Reworking an antibody Fv against a DUF86 protein

A lone tryptophan sits among lysines and arginines in this binding site, a patch of helices and loop on a DUF86 domain-containing protein from Candidatus Berkelbacteria. The interfaces described here were generated by a model, and the binding effects were predicted from them rather than measured.

Target: MKKNDVIFLEDIIEAVEKIEKFCRGFNSRKFYNNDLIQSAVIRQFEILGEAINHLSSEIKEKHSGINWARAVSFRNILIHGYKEIDYQIVWKTVKTDLPTLKSQVKQILTK

Starting Fv: VH: QVQLKESGPGLVAPSQSLSITCTVSGFSLTDYAVNWVRQPPGKGLEWLGMIDLDGSTYYNSALKSRLSISKDNSKSQVFLKMNSLHTDDTARYYCARESLEGMDYWGQGTTLTVSS VL: DIQMTQSPASLSASVGETVTITCRASGNIYEELAWYQQKQGKSPQLLVYYADMLEDGVPSRFSGSGSGTQYSLKINSLQPEDFGSYYCQHLDNYPYTFGGGTKLEIK

Co-folded model of the target and the binder:
């Protein structure tokens, strides 16, 4: 595994963990009504996507069981229509896709 | 090493008040909400209320007038108070930590008996 | 307030069988549904969250499904340790109402 890939894999985990921290104590209704937390979560999805884009093609091919294209597209999935973000999709992604991605990335780092 | 433990009076007479303490360890009350749930003997679970990270509280609609939840973050303690007890309030009382996944850690519960 | 109607109230099945428990919400809960297992004399334990996500350490013979107002917990190939009570709970908005429970007895 290339040294730079380790850095980007760690950045992915950090971004996911920040999103989890930001959302503690929230239910969906609180999330939909909190512009500050929404913005913080969206920023972390952008960081997450950038980290995945910096991963080598070698590591992505070695771990092709992970849907890297879907993970990169989380920031794109968040946009629904012109200048709108679908916060129901954001919340669902936080609750379902992020735990899976975090677990998969941790397994890469532990061999 | 996340743990929650309830401590209460055990036996209380009708019309009196209940006070139960939930002592937590392995996490901070500034990071997680705590919920209260009760279970009458042989019956199902009933959500009582919760206290959020910032101290905001929410209650079961039917019990709201009799319930008060508070906490002391520095002591890692959450408090449940219930007034005007009835024999129907006889139950095992649980506190549980709320994560994004739901109530992921529960105390062992403490039994309250309301009897004259 | 959202009411959760859970069925059946009790169920008997043999080891190796597959069972399904259902919960119906009185309004859309947007997959904000958890399932809990409570063994006799023990505290509840989280099994499933967000309708179909398995909690870490839960055997893969458990699965959740559903959307909108209708949700199910399926237990494939029942084991002796699966007996006990099962509860659904919605977490869409306060109050976080539980279903009435299902007592699963193994023959």
């Amino acid at each position: 595994m290339k040294k730079n890939d380790v850095i980007f894999l760690e950045d992915i985990i950090e971004a996911v963990e920040k999103i989890e921290k930001f959302c503690r104590g929230f239910n969906s209704r609180k999330f939909y009504n909190n512009d500050l937390i929404q913005s913080a979560v969206i920023r972390q999805f952008e960081i997450l996507g950038e980290a995945i884009n910096h991963l080598s093609s070698e590591i992505k091919e070695k771990h092709s069981g992970i849907n890297w294209a879907r993970a990169v597209s989380f920031r794109n999935i968040l946009i629904h229509g012109y200048k709108e973000i679908d916060y129901q999709i954001v919340w669902k992604t936080v609750k379902t896709d992020l735990p899976t991605l975090k677990s998969q990335v941790k397994q890469i780092l532990t061999k | 090493q996340v743990q929650l433990k309830e401590s209460g009076p055990g036996l209380v007479a009708p019309s009196q008040s209940l006070s139960i303490t939930c002592t937590v360890s392995g996490f901070s009350l500034t990071d997680y909400a705590v919920n209260w749930v009760r279970q009458p003997p042989g019956k199902g679970l009933e959500w009582l209320g919760m206290i959020d990270l910032d101290g905001s509280t929410y209650y079961n609609s039917a019990l709201k007038s009799r319930l008060s939840i508070s906490k002391d973050n520095s002591k890692s303690q959450v408090f449940l108070k219930m007034n005007s007890l009835h024999t129907d309030d006889t139950a095992r009382y649980y506190c549980a930590r709320e994560s994004l996944e739901g109530m992921d850690y529960w105390g062992q519960g403490t039994t309250l008996t309301v009897s004259s | 307030d959202i009411q959760m109607t859970q069925s059946p109230a009790s169920l008997s099945a043999s080891v190796g069988e597959t069972v399904t428990i259902t919960c119906r919400a009185s309004g859309n809960i947007y997959e904000e549904l958890a399932w809990y297992q409570q063994k006799q004399g023990k505290s509840p334990q989280l099994l499933v969250y967000y309708a179909d996500m398995l909690e870490d350490g839960v055997p893969s013979r458990f699965s959740g499904s559903g959307s909108g107002t209708q949700y199910s917990l399926k237990i494939n190939s029942l084991q002796p340790e699966d007996f006990g009570s099962y509860y659904c709970q919605h977490l869409d908005n306060y109050p976080y109402t539980f279903g009435g429970g299902t007592k699963l007895e193994i023959k």

HC and LC mark the antibody's heavy and light chains, each numbered sequentially, and residues without a prefix belong to the target. Each step mutated the parent, meaning the best design so far.

Step 1 made LC L91N and LC N93D, and this variant was predicted to bind more tightly, becoming the parent. Both sit in CDR-L3. LC N91 still grazed N27 and now brushed K95, while LC D93 lay against R29 as the asparagine had. The contacts hardly changed, though a negative charge plausibly suited the basic R29 and K30.

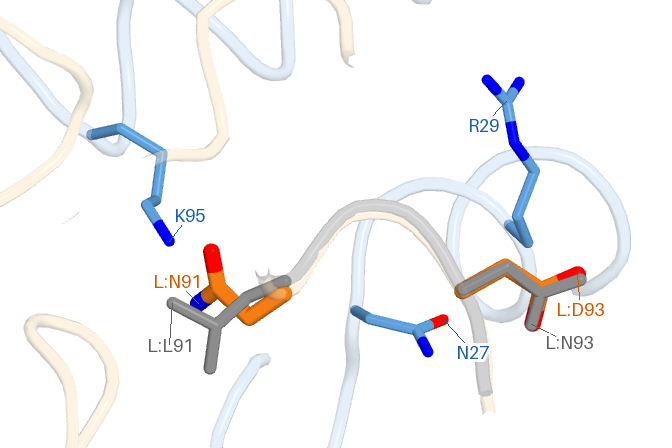
LC N93D and LC L91N near N27, R29 and K95, with old side chains gray, new ones orange and target residues blue. The close-ups each come from a single predicted structure, whose polar contacts are dashed; only those that persist from model to model count as bonds in the text.

In step 2, HC D52N with LC Y30G, LC E32D and LC L33V appeared to improve modelled binding, and all four were carried forward. HC N52 traded a salt bridge with K30 for a hydrogen bond to the G25 backbone. In CDR-L1, the shorter LC D32 left W91 and K95 to hydrogen bond with S28, LC G30 gave up contact with R29, and LC V33 stayed off the target. LC D92 gained packing and a backbone hydrogen bond with R29, and LC D93 a hydrogen bond to N27. Removing the tyrosine may have let CDR-L3 settle closer, but no mutation was isolated.

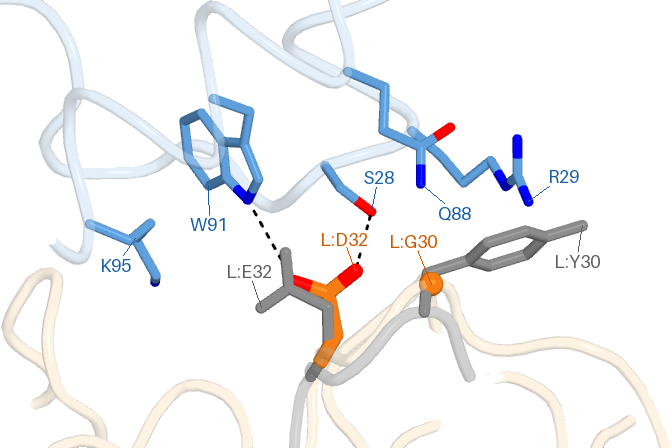
LC E32D and LC Y30G near S28, R29, W91 and K95.

Step 3, HC L100D with LC Y50D, would probably compromise binding severely, and the model could not place the variant reliably. In CDR-H3, HC L100 had nestled against E20, C23 and R24, while LC Y50 in CDR-L2 had covered K92, K95 and T96. Lysine and arginine have long hydrocarbon stems, which short aspartates presumably covered poorly despite their complementary charge.

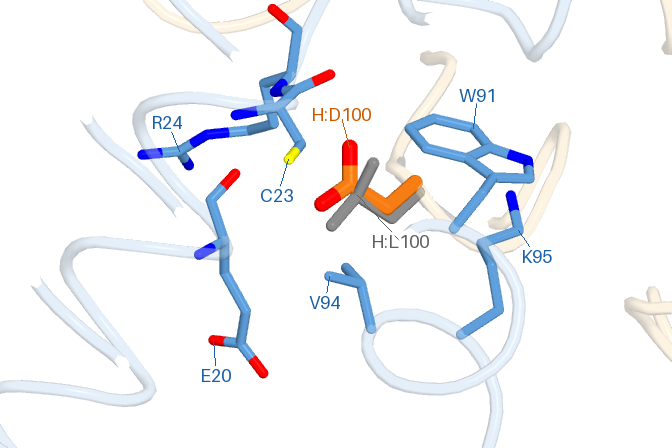
HC L100D overlaid on the parent's pose, near E20, C23, R24 and K95.

According to the model, step 4's HC Y32Q, HC L53N, LC Y49R and LC Y50T likely diminished binding greatly. No dependable pose emerged. Both heavy-chain residues had rested on R24, so hydrophobic contact was probably lost there and at LC Y50, while the new framework arginine put positive charge near K95.

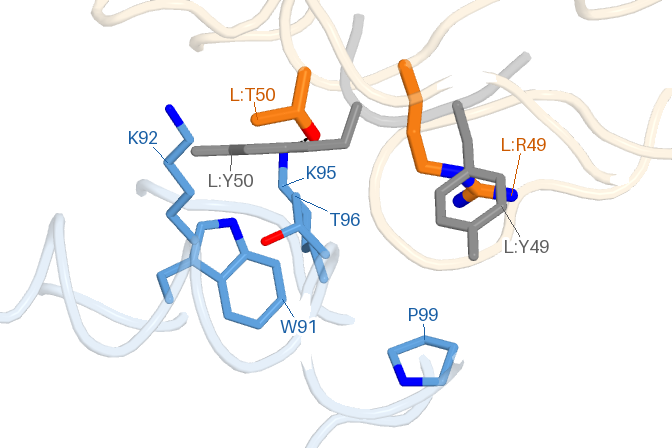
LC Y50T and LC Y49R near K92, K95, T96 and P99.

When introduced in step 5, HC Y32D and LC D93Y impaired predicted binding. HC D32, in CDR-H1, only skimmed R24. LC Y93 still leaned on R29 but lacked the aspartate's hydrogen bond to N27 and salt bridge with K30, and HC Y58 and LC Y94 also came off K30. The ring and the acid apparently served better where they had been.

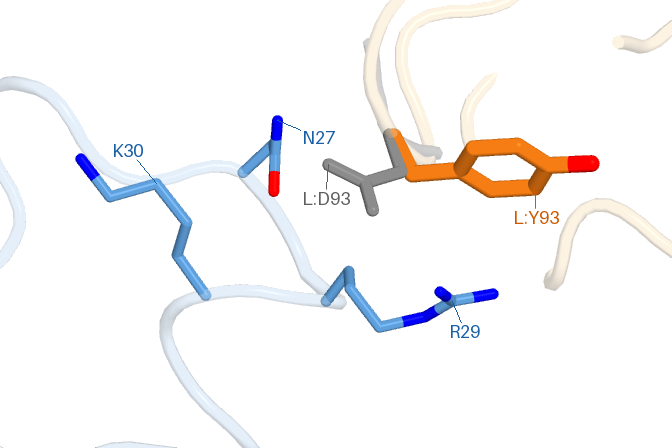
LC D93Y near N27, R29 and K30.

The step 6 variant, with LC D32L, LC Y49E, LC N91H and LC D92T, was predicted to bind far less tightly. Its placement was uncertain. Both aspartates had hydrogen bonded to S28, and LC D92 had paired with R29, so the mutations likely dismantled that polar network.

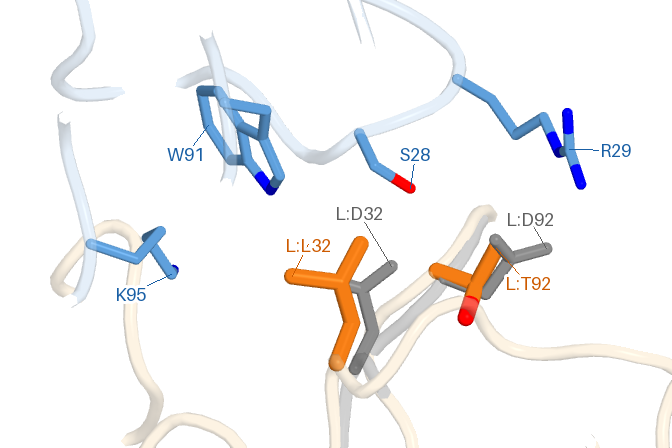
LC D92T and LC D32L overlaid on the parent's pose, near S28 and R29.

In step 7, HC L100P and LC Y94Q appeared to make modelled binding much worse, leaving no trustworthy pose. Proline restricts the backbone and lacks an amide hydrogen, which may have disrupted HC L100's backbone hydrogen bond to K95. Glutamine also removed a ring that had lain against K30.

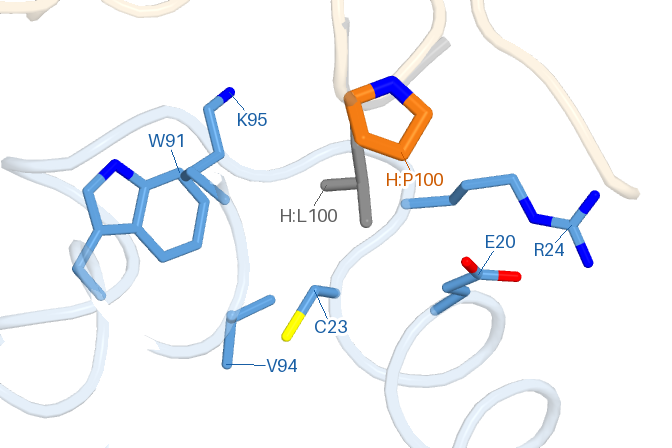
HC L100P overlaid on the parent's pose, near E20, C23 and K95.

Step 8, combining HC E98R, HC L100R, LC E55R and LC D93S, would probably damage binding badly. The model found no convincing arrangement. Neither glutamate had held a steady contact, but three added arginines likely repelled this basic site, compounding the loss of the leucine's packing and the K30 salt bridge.

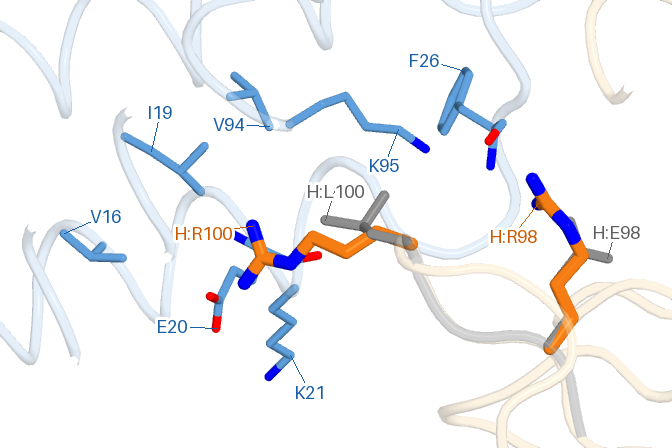
HC L100R and HC E98R overlaid on the parent's pose, near E20, K21 and K95.

By the model's account, LC D32N, LC Y49E, LC Y94I and LC Y96I in step 9 likely weakened binding sharply. The pose was unresolved. The CDR-L3 tyrosines had met K30 and N27, and branched isoleucines may have been poor substitutes for their flat rings.

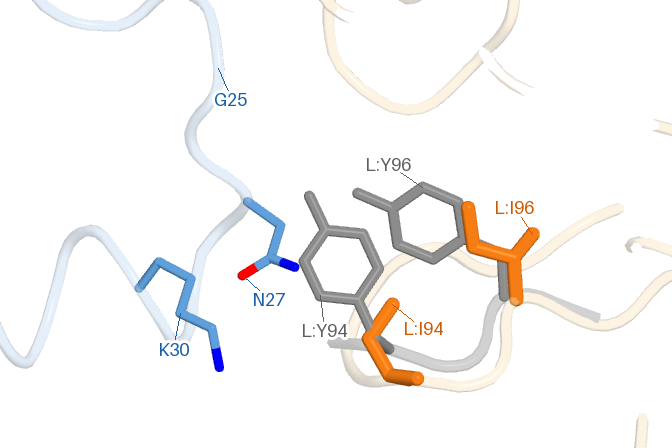
LC Y94I and LC Y96I overlaid on the parent's pose, near G25, N27 and K30.

Introducing HC L53W and LC Y49F in step 10 greatly impaired predicted binding. Yet the tryptophan, in CDR-H2, kept contact with R24 and hydrogen bonded to its backbone, and HC D31 gained a salt bridge with K21. LC F49 lost a faint touch on P99, and LC D93 lost its bridge to K30. These contacts did not explain so large a drop.

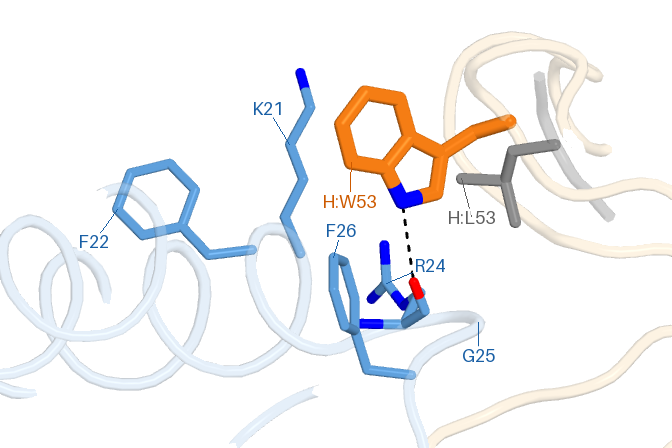
HC L53W near K21, R24 and G25.

Step 11's variant, carrying HC M103F, LC G30Y, LC N91L and LC D92A, was expected to bind less tightly. LC A92 held backbone hydrogen bonds to S28 and R29 but lost the carboxylate's interactions, and LC D93 turned from N27 and K30 to pair with R29. Those losses seemingly outweighed new contacts, including LC Y30 with Q88 and LC D32 with K95. HC F103 stayed off the target.

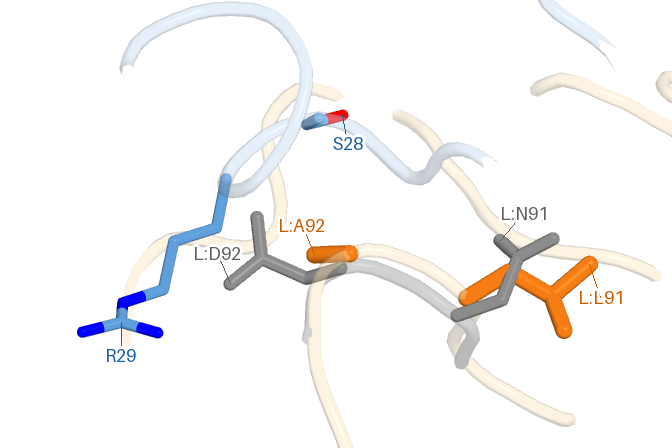
LC D92A and LC N91L near S28 and R29.

In step 12, HC L53V and HC Y58S appeared to worsen modelled binding. Valine met G25 instead of R24, serine lost the tyrosine's contact with K30, and HC Y32 slipped off R24. A new salt bridge from HC D31 to R24 apparently did not make up for the lost packing.

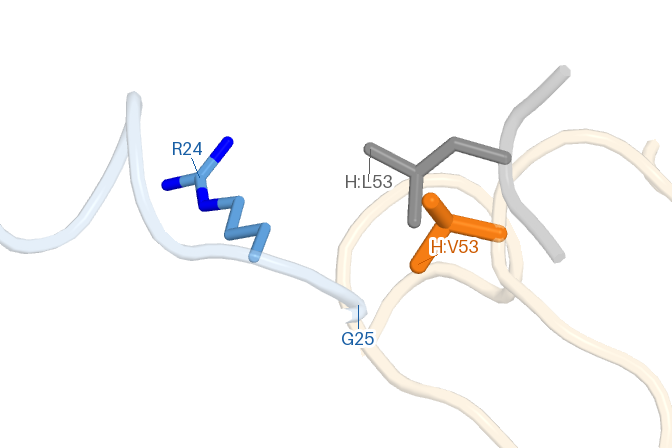
HC L53V near R24 and G25.

With step 13's LC Y49M and LC D93L, binding would probably suffer heavily. No reliable complex was modelled. LC Y49 had only brushed K95 and P99, so the likelier cause was leucine's inability to replace the aspartate's bonds to N27 and K30, though a framework effect remained possible.

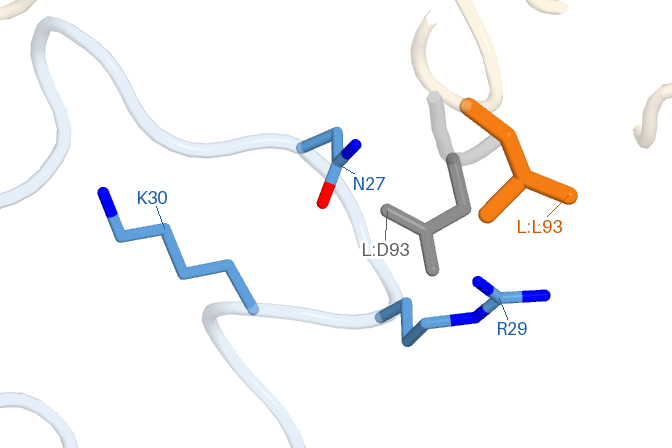
LC D93L near N27, R29 and K30.

The model indicated that step 14's HC L100M, LC N28A, LC D32S and LC Y49N likely reduced binding greatly. Methionine kept the backbone bond to K95 but shifted from E20 and R24 toward W91, and LC S32 still bonded to S28. Indirect losses may have mattered, since HC Y32 left R24 and LC D93 released N27 and K30.

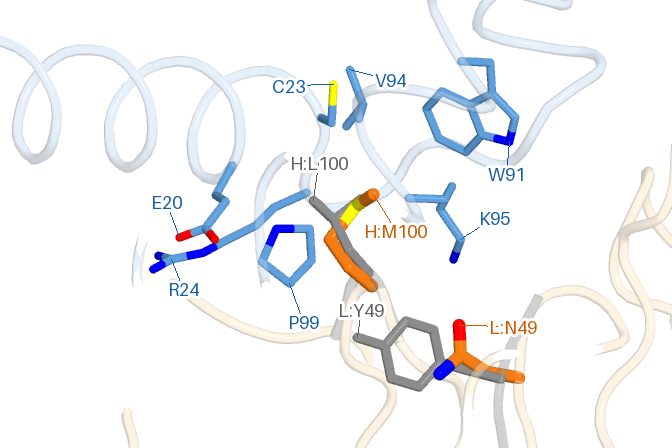
HC L100M and LC Y49N near C23, W91, K95 and P99.

Once introduced in step 15, HC N52D, LC G30Y, LC N91E and LC D93N severely impaired predicted binding. HC D52 regained K30 at the expense of G25, and LC N93 kept only its R29 contact. LC Y30 returned to R29 while LC D92 lost its backbone bond there, suggesting that the earlier CDR-L3 network had partly unravelled. LC E91 made only glancing contacts.

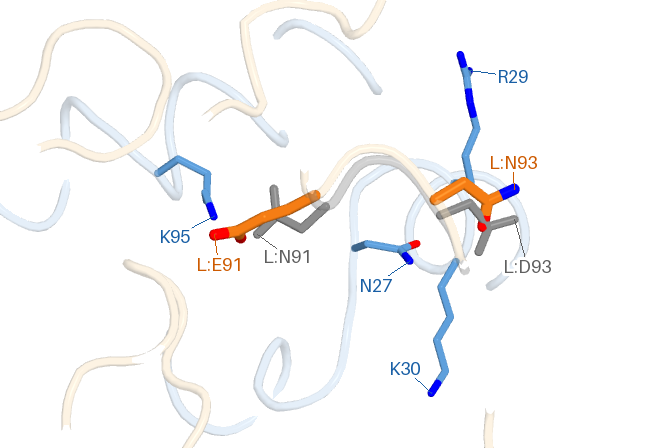
LC D93N and LC N91E near N27, R29, K30 and K95.

The step 16 variant, with HC Y32Q, HC L53E, LC D32T and LC D92K, was predicted to bind far more weakly and could not be positioned with confidence. Lysine likely turned attraction to R29 into repulsion, while the heavy-chain mutations removed hydrophobic cover from R24.

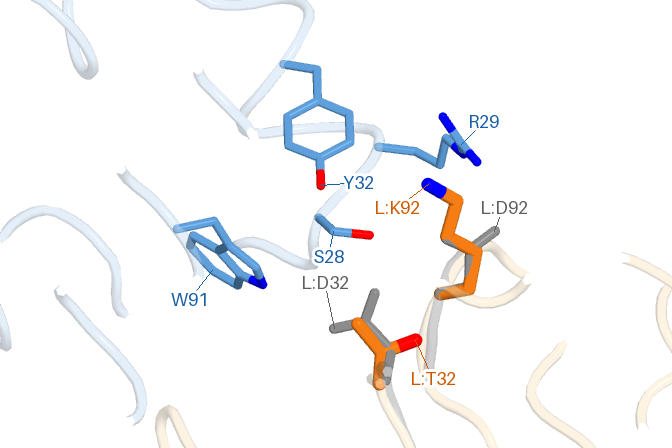
LC D92K and LC D32T overlaid on the parent's pose, near S28, R29 and W91.

In step 17, HC L53H and HC L100G appeared to leave modelled binding much poorer, with the pose in doubt. Both leucines had touched R24. Glycine probably left a gap beside E20 and C23 and loosened CDR-H3.

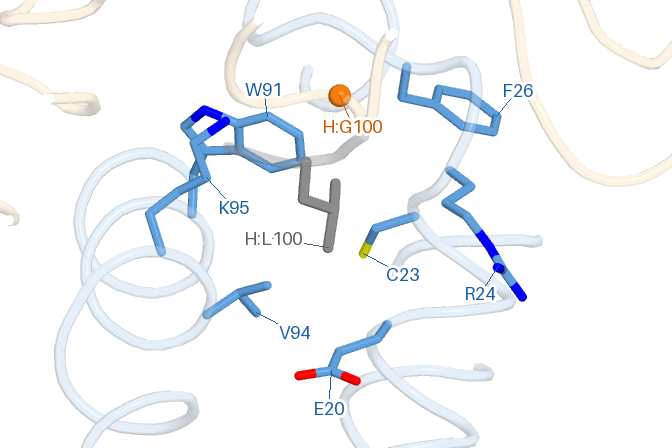
HC L100G overlaid on the parent's pose, near E20, C23 and R24.

Step 18, HC Y32F with LC Y50S, would probably compromise binding. Phenylalanine did not hold R24, and serine formed hydrogen bonds to K92 and K95 but no longer covered K95 and T96. LC D92 also lost its bonds to S28, so the new polar contacts seemingly fell short of compensating.

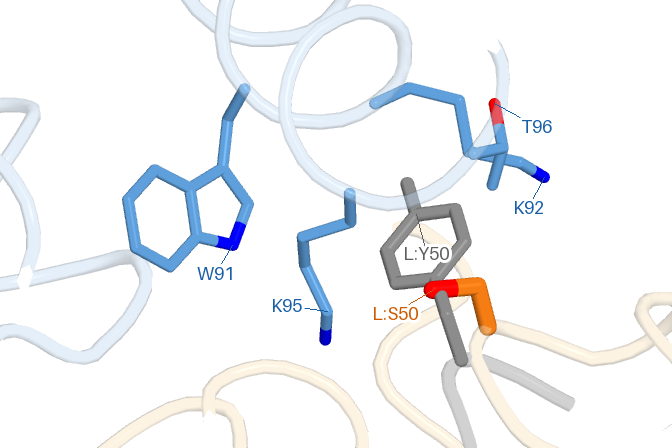
LC Y50S near K92, K95 and T96.

The best design overall came from step 2 and carried HC D52N, LC Y30G, LC E32D, LC L33V, LC L91N and LC N93D. It was predicted to bind far better than the start, with a confidently modelled interface.

Final Fv: VH: QVQLKESGPGLVAPSQSLSITCTVSGFSLTDYAVNWVRQPPGKGLEWLGMINLDGSTYYNSALKSRLSISKDNSKSQVFLKMNSLHTDDTARYYCARESLEGMDYWGQGTTLTVSS VL: DIQMTQSPASLSASVGETVTITCRASGNIGEDVAWYQQKQGKSPQLLVYYADMLEDGVPSRFSGSGSGTQYSLKINSLQPEDFGSYYCQHNDDYPYTFGGGTKLEIK

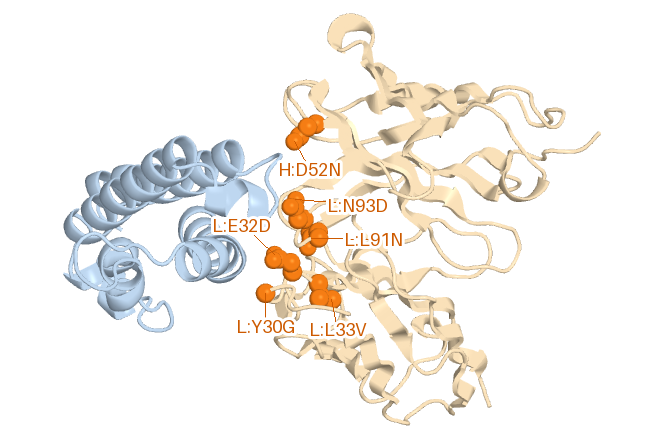
The whole final complex, with the target pale blue, the binder pale orange and side chains that differ from the start as orange spheres.

The predictions favored short acidic side chains facing the target's N27 to K30 stretch: LC D32 at S28, LC D92 at S28 and R29, and LC D93 at N27 and K30. Neutral HC N52 met the G25 backbone nearby. Elsewhere they favored leucines and tyrosines, with HC L100 against E20, C23 and R24, HC Y32 and HC L53 on R24, LC Y50 across K92, K95 and T96, HC Y58 and LC Y94 on K30, and LC Y96 on N27.

Mutations always came in groups, so these individual preferences are inferences. The predictions argued against adding positive charge, removing the CDR-L3 aspartates or resizing the contact leucines. They also argued against trading packing residues for acids simply because the target site is basic.